# Fitting a minibinder to flagellar assembly protein H

How can a small protein grip a helical surface where greasy side chains lie close to charged and polar ones? Burying leucine, isoleucine and phenylalanine is generally rewarding, but polar groups that lose their water need new partners. This is the problem posed by our site on flagellar assembly protein H from Cyanobacteriota.

Target sequence, possibly a single domain: MAIAPLFQQQLEAAEQRGLQQGIERGTQQGIQQGIQQGIERGIQQGREEGQRSILENFLRVRFGELDAFLAVFLAPVSALPANEFTLLLLQLSALTGDSQGIEQARRLLAESVLRMRFGLLGDTADATLRDRVSVPDVLRIPALATNLLALSPEELALLLQQLPQLSDEELLARLSN

Starting binder, 75 residues: MIEEFIEILGSNEEDKELLRKMAKKLREKGENLTLEDLEKLIKENGVTDKKLIAAFEIIYYAVKEEIKILLAAAQ

Modelled complex:
């Protein structure tokens, strides 16, 4: 009956090999997942950097020096998917280079960003900012545009729902904290 | 329209000429144009500059929109 201790020893060795293989697989999977997440983040950042550079140059060529309002929207607009970013550039290319064109450019940039954020809130897909909510003139003030963009998606959705009932003074008060 | 984009998208005349060649190749694909075609062209030309890659993507989607408009007009 001396076979049982030997079998137990072989069983323990198999358990150790299985544990070591599990640790090696888990470590390799963790490294591979970390590398893949780093690659994906780098590709997204590279696209955003390229799109930002192109948008800045496009606006400068079309409208001259960037105003502070347009500058606030550069980063969020540059994060648009490439297809939506291209459609926005096509819309911008149809604008005149005068003050009316700059005003429409401000509206288009703001609406594109807000539409994307509404889509992230889930969505009834067809509710577009252009059709339901206009960008009020008070949002030409760069500090207020910055505060608007800093709202959580839930706060922004609530604000936009109330927007038709707000005067410019009430909107200013809310975005000034 | 796309030619105006190329003048803004290219940092120098060498890049603009590359973008013109890419636009021509993408147009030749017509309705069969896919994102894989774009990715292959970026790789084949060794494009690594982030701004130029973004320019290639913009030309791709602009060509797709151009093709869509032409097909709608042909109805």
């Amino acid at each position: 009956m001396a076979i049982a201790p030997l079998f137990q020893q072989q069983l323990e060795a198999a358990e150790q090999r299985g544990l070591q293989q599990g640790i090696e697989r888990g470590t390799q999977q963790g490294i591979q997942q970390g590398i893949q997440q780093g690659i994906e983040r780098g590709i997204q950042q590279g696209r955003e950097e390229g799109q930002r550079s192109i948008l800045e140059n496009f606006l400068r060529v079309r409208f001259g020096e960037l105003d502070a309002f347009l500058a606030v929207f550069l980063a969020p607009v540059s994060a648009l998917p490439a297809n939506e970013f291209t459609l926005l550039l096509l819309q911008l290319s149809a604008l005149t280079g005068d003050s009316q064109g700059i005003e429409q450019a401000r509206r288009l940039l703001a609406e594109s960003v807000l539409r994307m954020r509404f889509g992230l809130l889930g969505d009834t897909a067809d509710a577009t900012l252009r059709d339901r909510v206009s960008v009020p003139d008070v949002l030409r003030i760069p500090a207020l545009a910055t505060n608007l963009l800093a709202l959580s998606p839930e706060e922004l959705a609530l604000l936009l729902q109330q927007l038709p009932q707000l005067s410019d003074e009430e909107l200013l008060a809310r975005l000034s904290n | 329209m796309i030619e105006e984009f190329i003048e803004i998208l290219g940092s120098n005349e060498e890049d603009k000429e590359l973008l013109r060649k890419m636009a021509k190749k993408l147009r030749e694909k017509g309705e069969n144009l896919t994102l894989e075609d774009l990715e292959k062209l970026i790789k084949e030309n060794g494009v690594t500059d982030k701004k130029l890659i973004a320019a290639f993507e913009i030309i791709y989607y602009a060509v797709k929109e151009e093709i869509k408009i032409l097909l709608a007009a042909a109805q």

All complexes here are predicted, and every effect on binding is computed rather than measured.

At the start, binder helix 1 meets target Ile54, Phe58, Leu89 and Leu90. Binder helix 4 runs from target Gly46 and Gly50 to Leu87, forming salt bridges with target Arg47 and Glu49. Each design makes substitutions in the incumbent, the best binder so far, and is compared with it.

## 1. p.Phe5Tyr/p.Ala62Glu

Binder Phe5, in helix 1, rests against target Leu89, Leu90 and Ser93, while binder Ala62, in helix 4, grazes target Thr86. The pair is strongly disfavored by the calculation, and no reliable complex emerges. A hydroxyl and a carboxylate may both be costly to bury near leucines, but their effects cannot be separated.

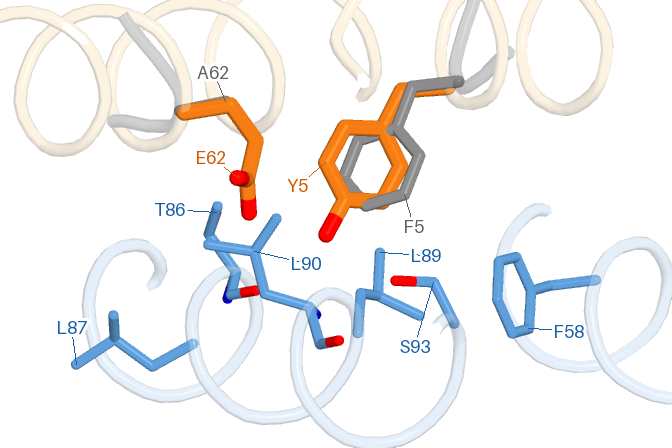
The p.Phe5Tyr/p.Ala62Glu variant is overlaid on the earlier pose near target Thr86, Leu89 and Leu90, with old side chains gray, new ones orange and target residues blue. Throughout, dashed lines are the polar contacts of just the one model drawn; the discussion ignores those that don't recur across predictions.

## 2. p.Ile8Ala/p.Glu57His

Binder Ile8, in helix 1, touches target Phe58 and makes a backbone hydrogen bond to target Asn57. Binder Glu57, in helix 4, pairs with target Arg47 and touches Ala82. Predicted affinity decreases sharply, leaving the binder's position uncertain. Losing nonpolar bulk, the negative charge, or both could be responsible.

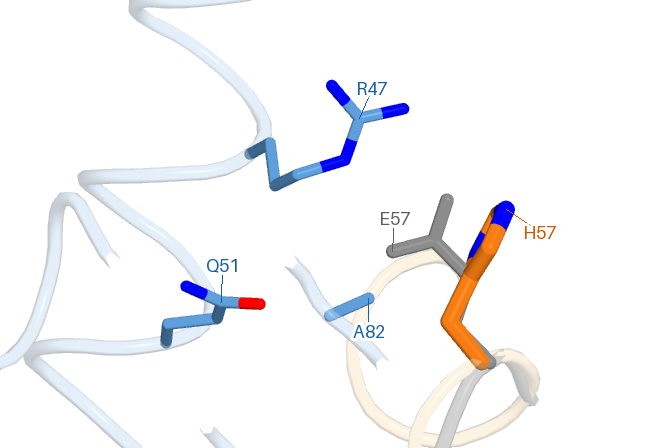
The p.Glu57His substitution is laid onto the earlier pose beside target Arg47, Gln51 and Ala82.

## 3. p.Ile8Ser

Binder Ile8, the neighbor of target Phe58, now changes alone. The substitution is expected to hurt. Ser8 keeps the backbone hydrogen bond to target Asn57 but loses Phe58, and binder Phe5 trades target Leu89 and Leu90 for Ile54. In this background, the smaller side chain seems to unsettle the hydrophobic packing of helix 1.

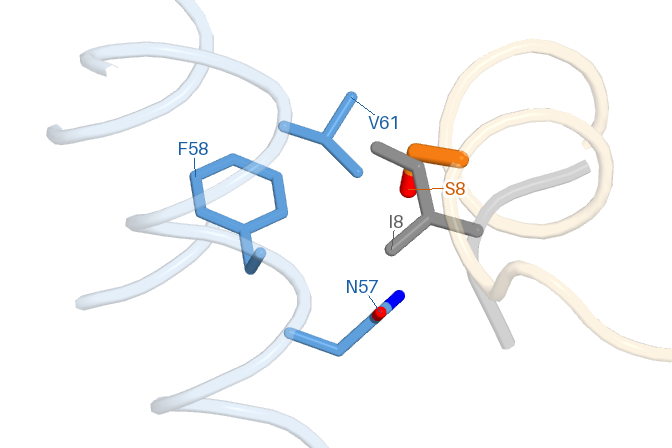
The p.Ile8Ser substitution is shown with target Asn57, Phe58 and Val61.

## 4. p.Phe5Val/p.Ala54Phe

Binder Phe5 covers target Leu89 and Leu90, and binder Ala54, in helix 4, faces target Gly50. This design is expected to be a much weaker binder and has no trustworthy placement. Glycine lets helices approach closely, so a ring opposite it may clash. Valine may also be too short to reach the leucines.

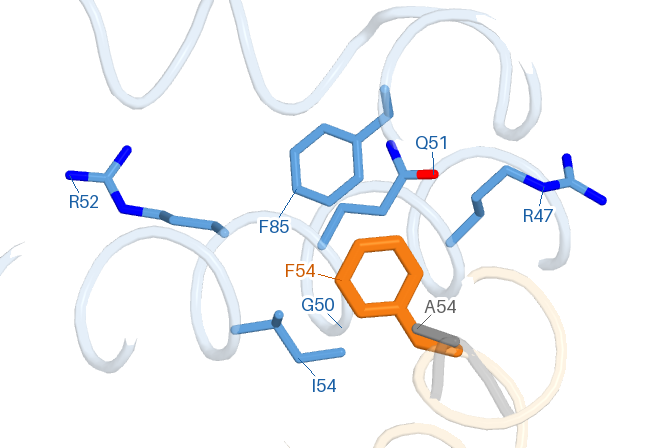
The p.Ala54Phe substitution is laid onto the earlier pose near target Gly50, Gln51 and Ile54.

## 5. p.Lys51Asn

Binder Lys51, in helix 4, lies across target Ser53 and Ile54. Predicted affinity decreases. Asn51 only brushes these residues, along with target Glu49 and Gly50. Lysine's long hydrocarbon stem probably supplies packing that a short amide cannot.

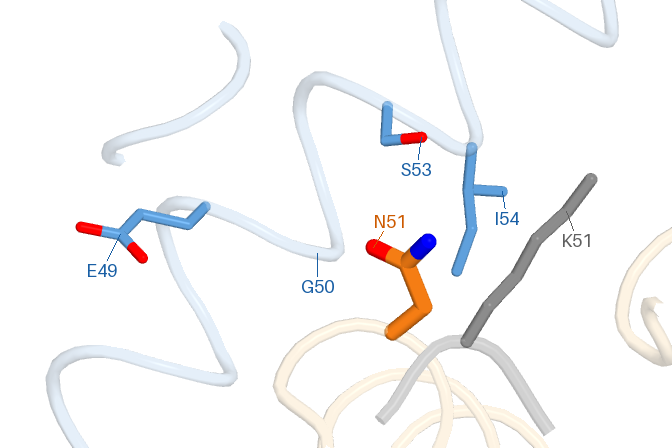
The p.Lys51Asn substitution is shown with target Glu49, Gly50, Ser53 and Ile54.

## 6. p.Ile58Met/p.Ala62Met

Binder Ile58, in helix 4, nestles among target Ile54, Phe85 and Leu89, and binder Ala62 skims target Thr86. The calculation disfavors the pair. Met58 retains the same partners, Met62 reaches target Thr86 and Leu90, and the binder moves. The contacts do not explain the loss, a reminder that touching more need not mean fitting better.

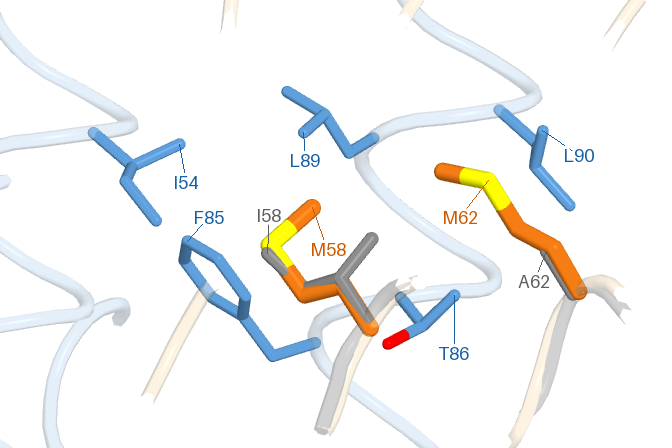
The p.Ile58Met/p.Ala62Met pair is shown near target Ile54, Phe85, Leu89 and Leu90, with the old binder laid onto the new pose.

## 7. p.Glu57Met/p.Ile58Thr

Binder Glu57 provides the salt bridge to target Arg47, and binder Ile58 sits against target Ile54, Phe85 and Leu89. Changing both is expected to hurt badly, and the complex cannot be modelled with confidence. Methionine cannot form the ion pair, while threonine brings a hydroxyl to a greasy patch. Either could account for the result.

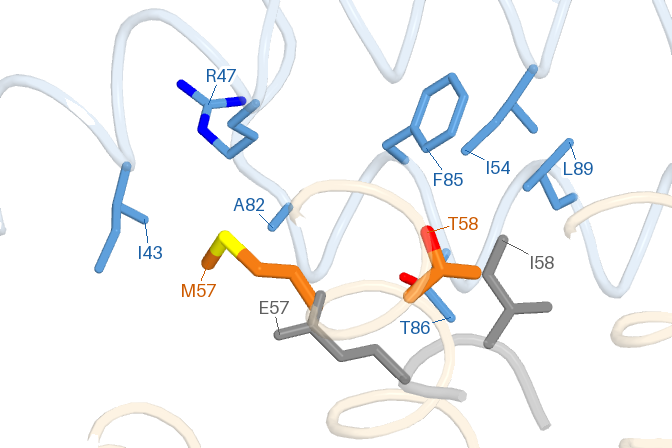
The p.Glu57Met/p.Ile58Thr pair is shown with target Arg47, Ile54, Phe85 and Leu89.

## 8. p.Ile58Thr/p.Ala62Lys

Binder Ile58 again starts in its hydrophobic patch, with binder Ala62 at the edge of target Thr86. Predicted affinity decreases steeply, and no dependable arrangement is found. Sharing Thr58 with design 7 makes that residue a suspect, although a lysine close to the target leucines could also be costly.

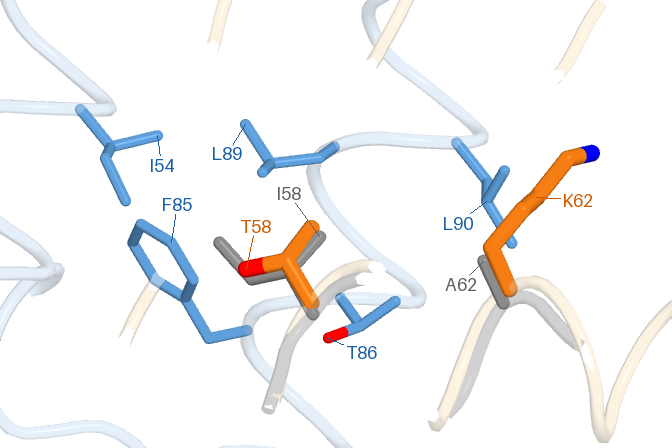
The p.Ile58Thr/p.Ala62Lys variant is overlaid on the earlier pose near target Phe85, Thr86, Leu89 and Leu90.

## 9. p.Phe5Leu

Binder Phe5 presents its ring to target Leu89, Leu90 and Ser93. The substitution is favored by the calculation, and this design becomes the incumbent.

Leu5 keeps both leucines as the binder resettles. Binder Ile8 gains target Ser93, binder Ile58 exchanges target Ile54 for Thr86, and binder Glu65 loses target Leu90. Leucine plausibly fits better than a rigid ring while retaining more reach than valine.

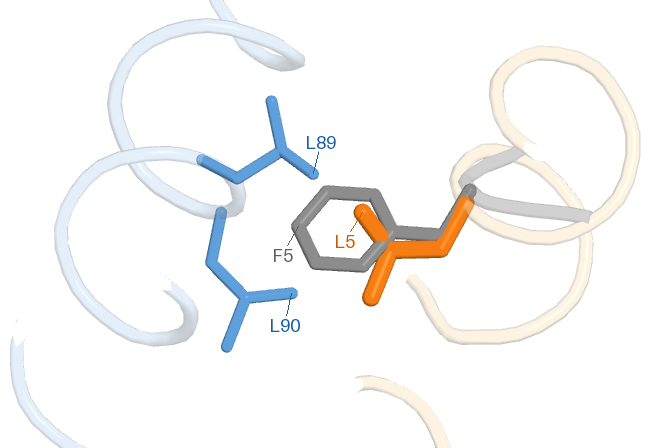
The p.Phe5Leu substitution is shown with target Leu89 and Leu90, with the old binder laid onto the new pose.

## 10. p.Glu65Val

In the Leu5 incumbent, binder Glu65 of helix 4 leans on target Leu87. Predicted affinity is essentially unchanged, so the incumbent stays. Val65 makes only glancing contact with that leucine, suggesting that this peripheral position contributes little.

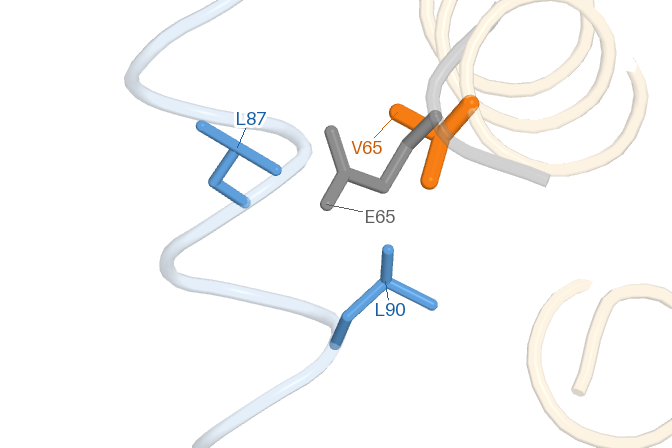
The p.Glu65Val substitution is shown with target Leu87 and Leu90.

## 11. p.Lys24Glu

Binder Lys24, in helix 2, has no persistent contact with the target. The calculation is indifferent to the charge reversal, which is not carried forward. Glu24 likewise stays clear of the interface, the likely reason for the neutral result.

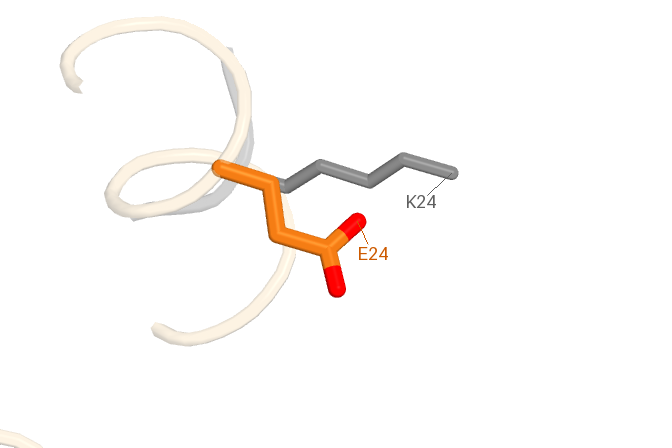
The p.Lys24Glu substitution is shown with no target residue close enough to draw.

## 12. p.Tyr61His

Binder Tyr61, in helix 4, spreads over target Ala82, Asn83 and Thr86. The design is expected to bind about as well as the incumbent, which remains in place. His61 keeps all these partners, though binder Lys50 loses its packing against target Glu49. Either ring seems adequate for this partly polar surface.

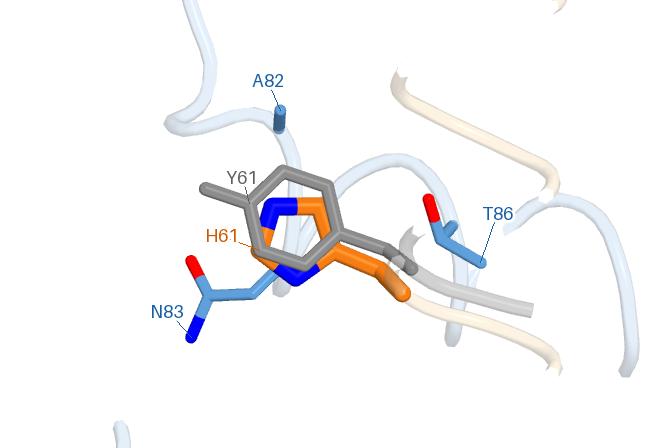
The p.Tyr61His substitution is shown with target Ala82, Asn83 and Thr86.

## 13. p.Ala54Gly

Binder Ala54 sets its methyl group against target Gly50. Removing it is strongly disfavored by the calculation, and the binding mode becomes uncertain. Glycine probably leaves a gap and may destabilize helix 4. Alongside design 4, this suggests a space sized for a small side chain.

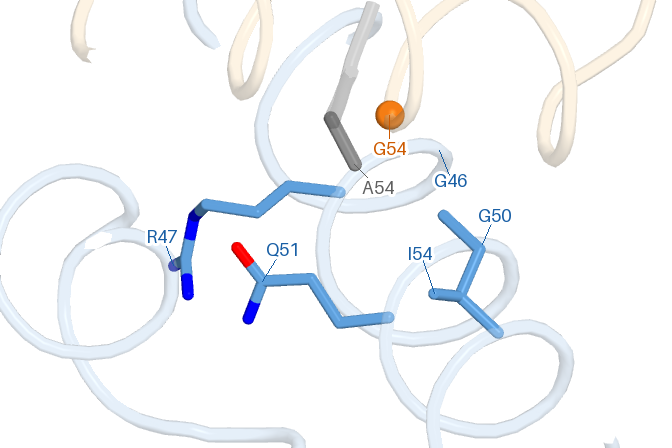
The p.Ala54Gly substitution is shown with target Arg47, Gly50 and Ile54.

## 14. p.Ile58His

Binder Ile58 now contacts target Phe85, Thr86 and Leu89. The variant is expected to be a far weaker binder.

His58 hydrogen-bonds to target Thr86 and touches Gln51, Ala82 and Phe85, but loses Leu89. As the binder shifts, its Lys50 loses the salt bridge to target Glu49 and its Ala54 leaves target Gly50. The polar ring apparently displaces helix 4 at a cost that the hydrogen bond cannot repay.

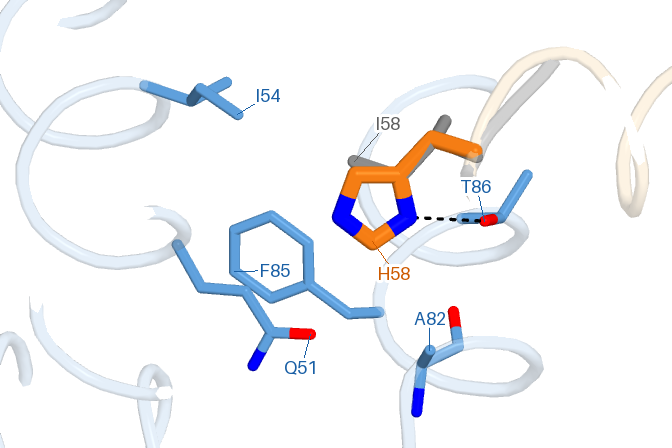
The p.Ile58His substitution is shown near target Gln51, Phe85 and Thr86, with the old binder laid onto the new pose.

## 15. p.Ile8Ser/p.Lys51Asn

In the incumbent, binder Ile8 touches target Phe58 and Ser93, and binder Lys51 meets target Ser53 and Ile54. Predicted affinity decreases.

In the shifted complex, Ser8 contacts target Phe58 and makes a backbone hydrogen bond to Asn57, while binder Ile58 regains target Ile54. Asn51 again makes only faint contacts. It may be the liability, but each substitution was disfavored alone in the Phe5 background.

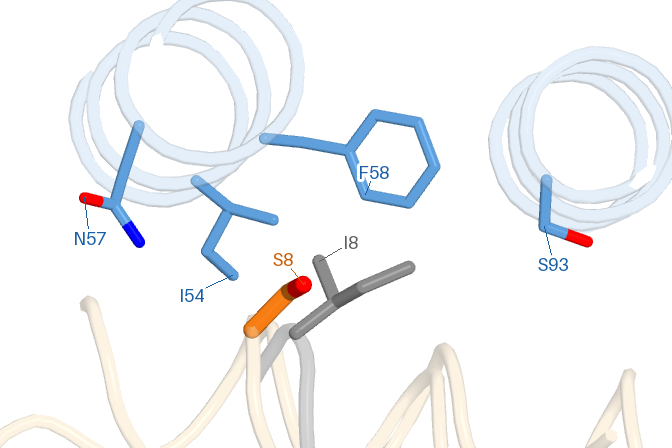
The p.Ile8Ser substitution is shown with target Ile54, Asn57, Phe58 and Ser93.

## 16. p.Ile8Ser/p.Ser11Met

Binder Ile8 lies against target Phe58 and Ser93, while binder Ser11, in a loop, has no lasting target partner. The pair is expected to help, and it becomes the incumbent.

The binder moves, with Ser8 touching target Phe58 and Arg62, Met11 grazing target Ile54, and binder Ile58 recovering target Ile54. A small residue at 8 and a greasy one at 11 may allow better seating. Neither is tested alone in the Leu5 background, so the credit belongs to the pair.

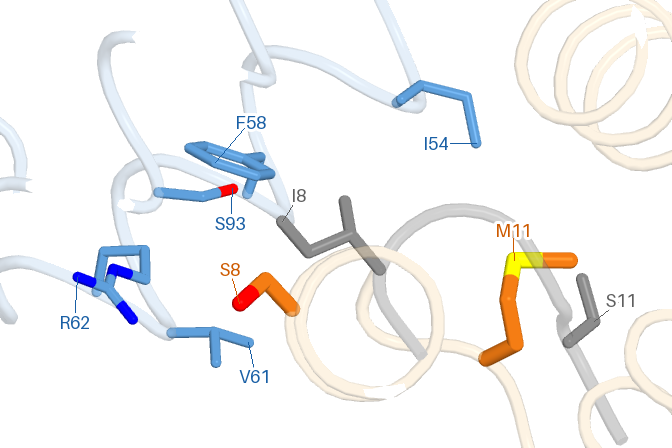
The p.Ile8Ser/p.Ser11Met pair is shown with target Ile54, Phe58 and Arg62.

## What this target wants

The best design carries p.Phe5Leu/p.Ile8Ser/p.Ser11Met and is expected to be a much stronger binder than the starting protein.

Final sequence: MIEELIESLGMNEEDKELLRKMAKKLREKGENLTLEDLEKLIKENGVTDKKLIAAFEIIYYAVKEEIKILLAAAQ

Its confidently predicted interface also includes a salt bridge from binder Glu4 to target Arg62, and contacts from binder helix 3 to target Ile39, Glu40 and Ile43. Their contributions are untested.

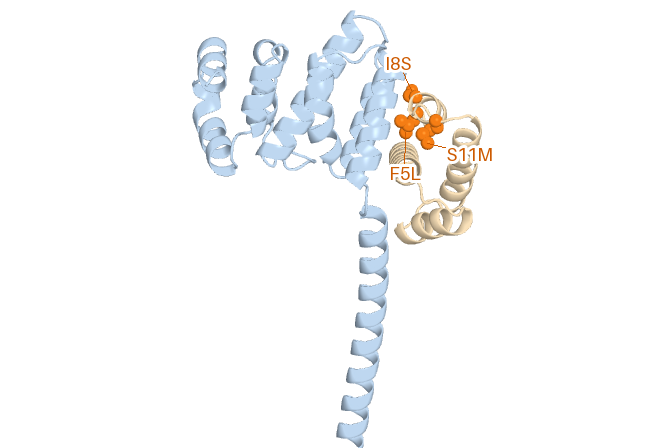
The whole final complex is shown with the target pale blue, the binder pale orange and side chains that differ from the start as orange spheres.

The predictions favor a closely fitted aliphatic core. Binder Leu5 suits target Leu89 and Leu90, binder Ile58 suits the patch around target Phe85, and binder Ala54 supplies a methyl opposite target Gly50. Binder position 51 prefers lysine's long stem to asparagine. The best design also keeps the salt bridges from binder Lys50 to target Glu49 and binder Glu57 to target Arg47, though no substitution isolates their value.

Binder Ser8 is favored only in the company of Leu5 and Met11. Position 61 accepts tyrosine or histidine, and positions 24 and 65 tolerate the changes tried. The calculations argue against polar side chains at binder position 58 and glycine at 54. They also suggest caution with bulk at 54 or 62, although that evidence comes only from paired substitutions.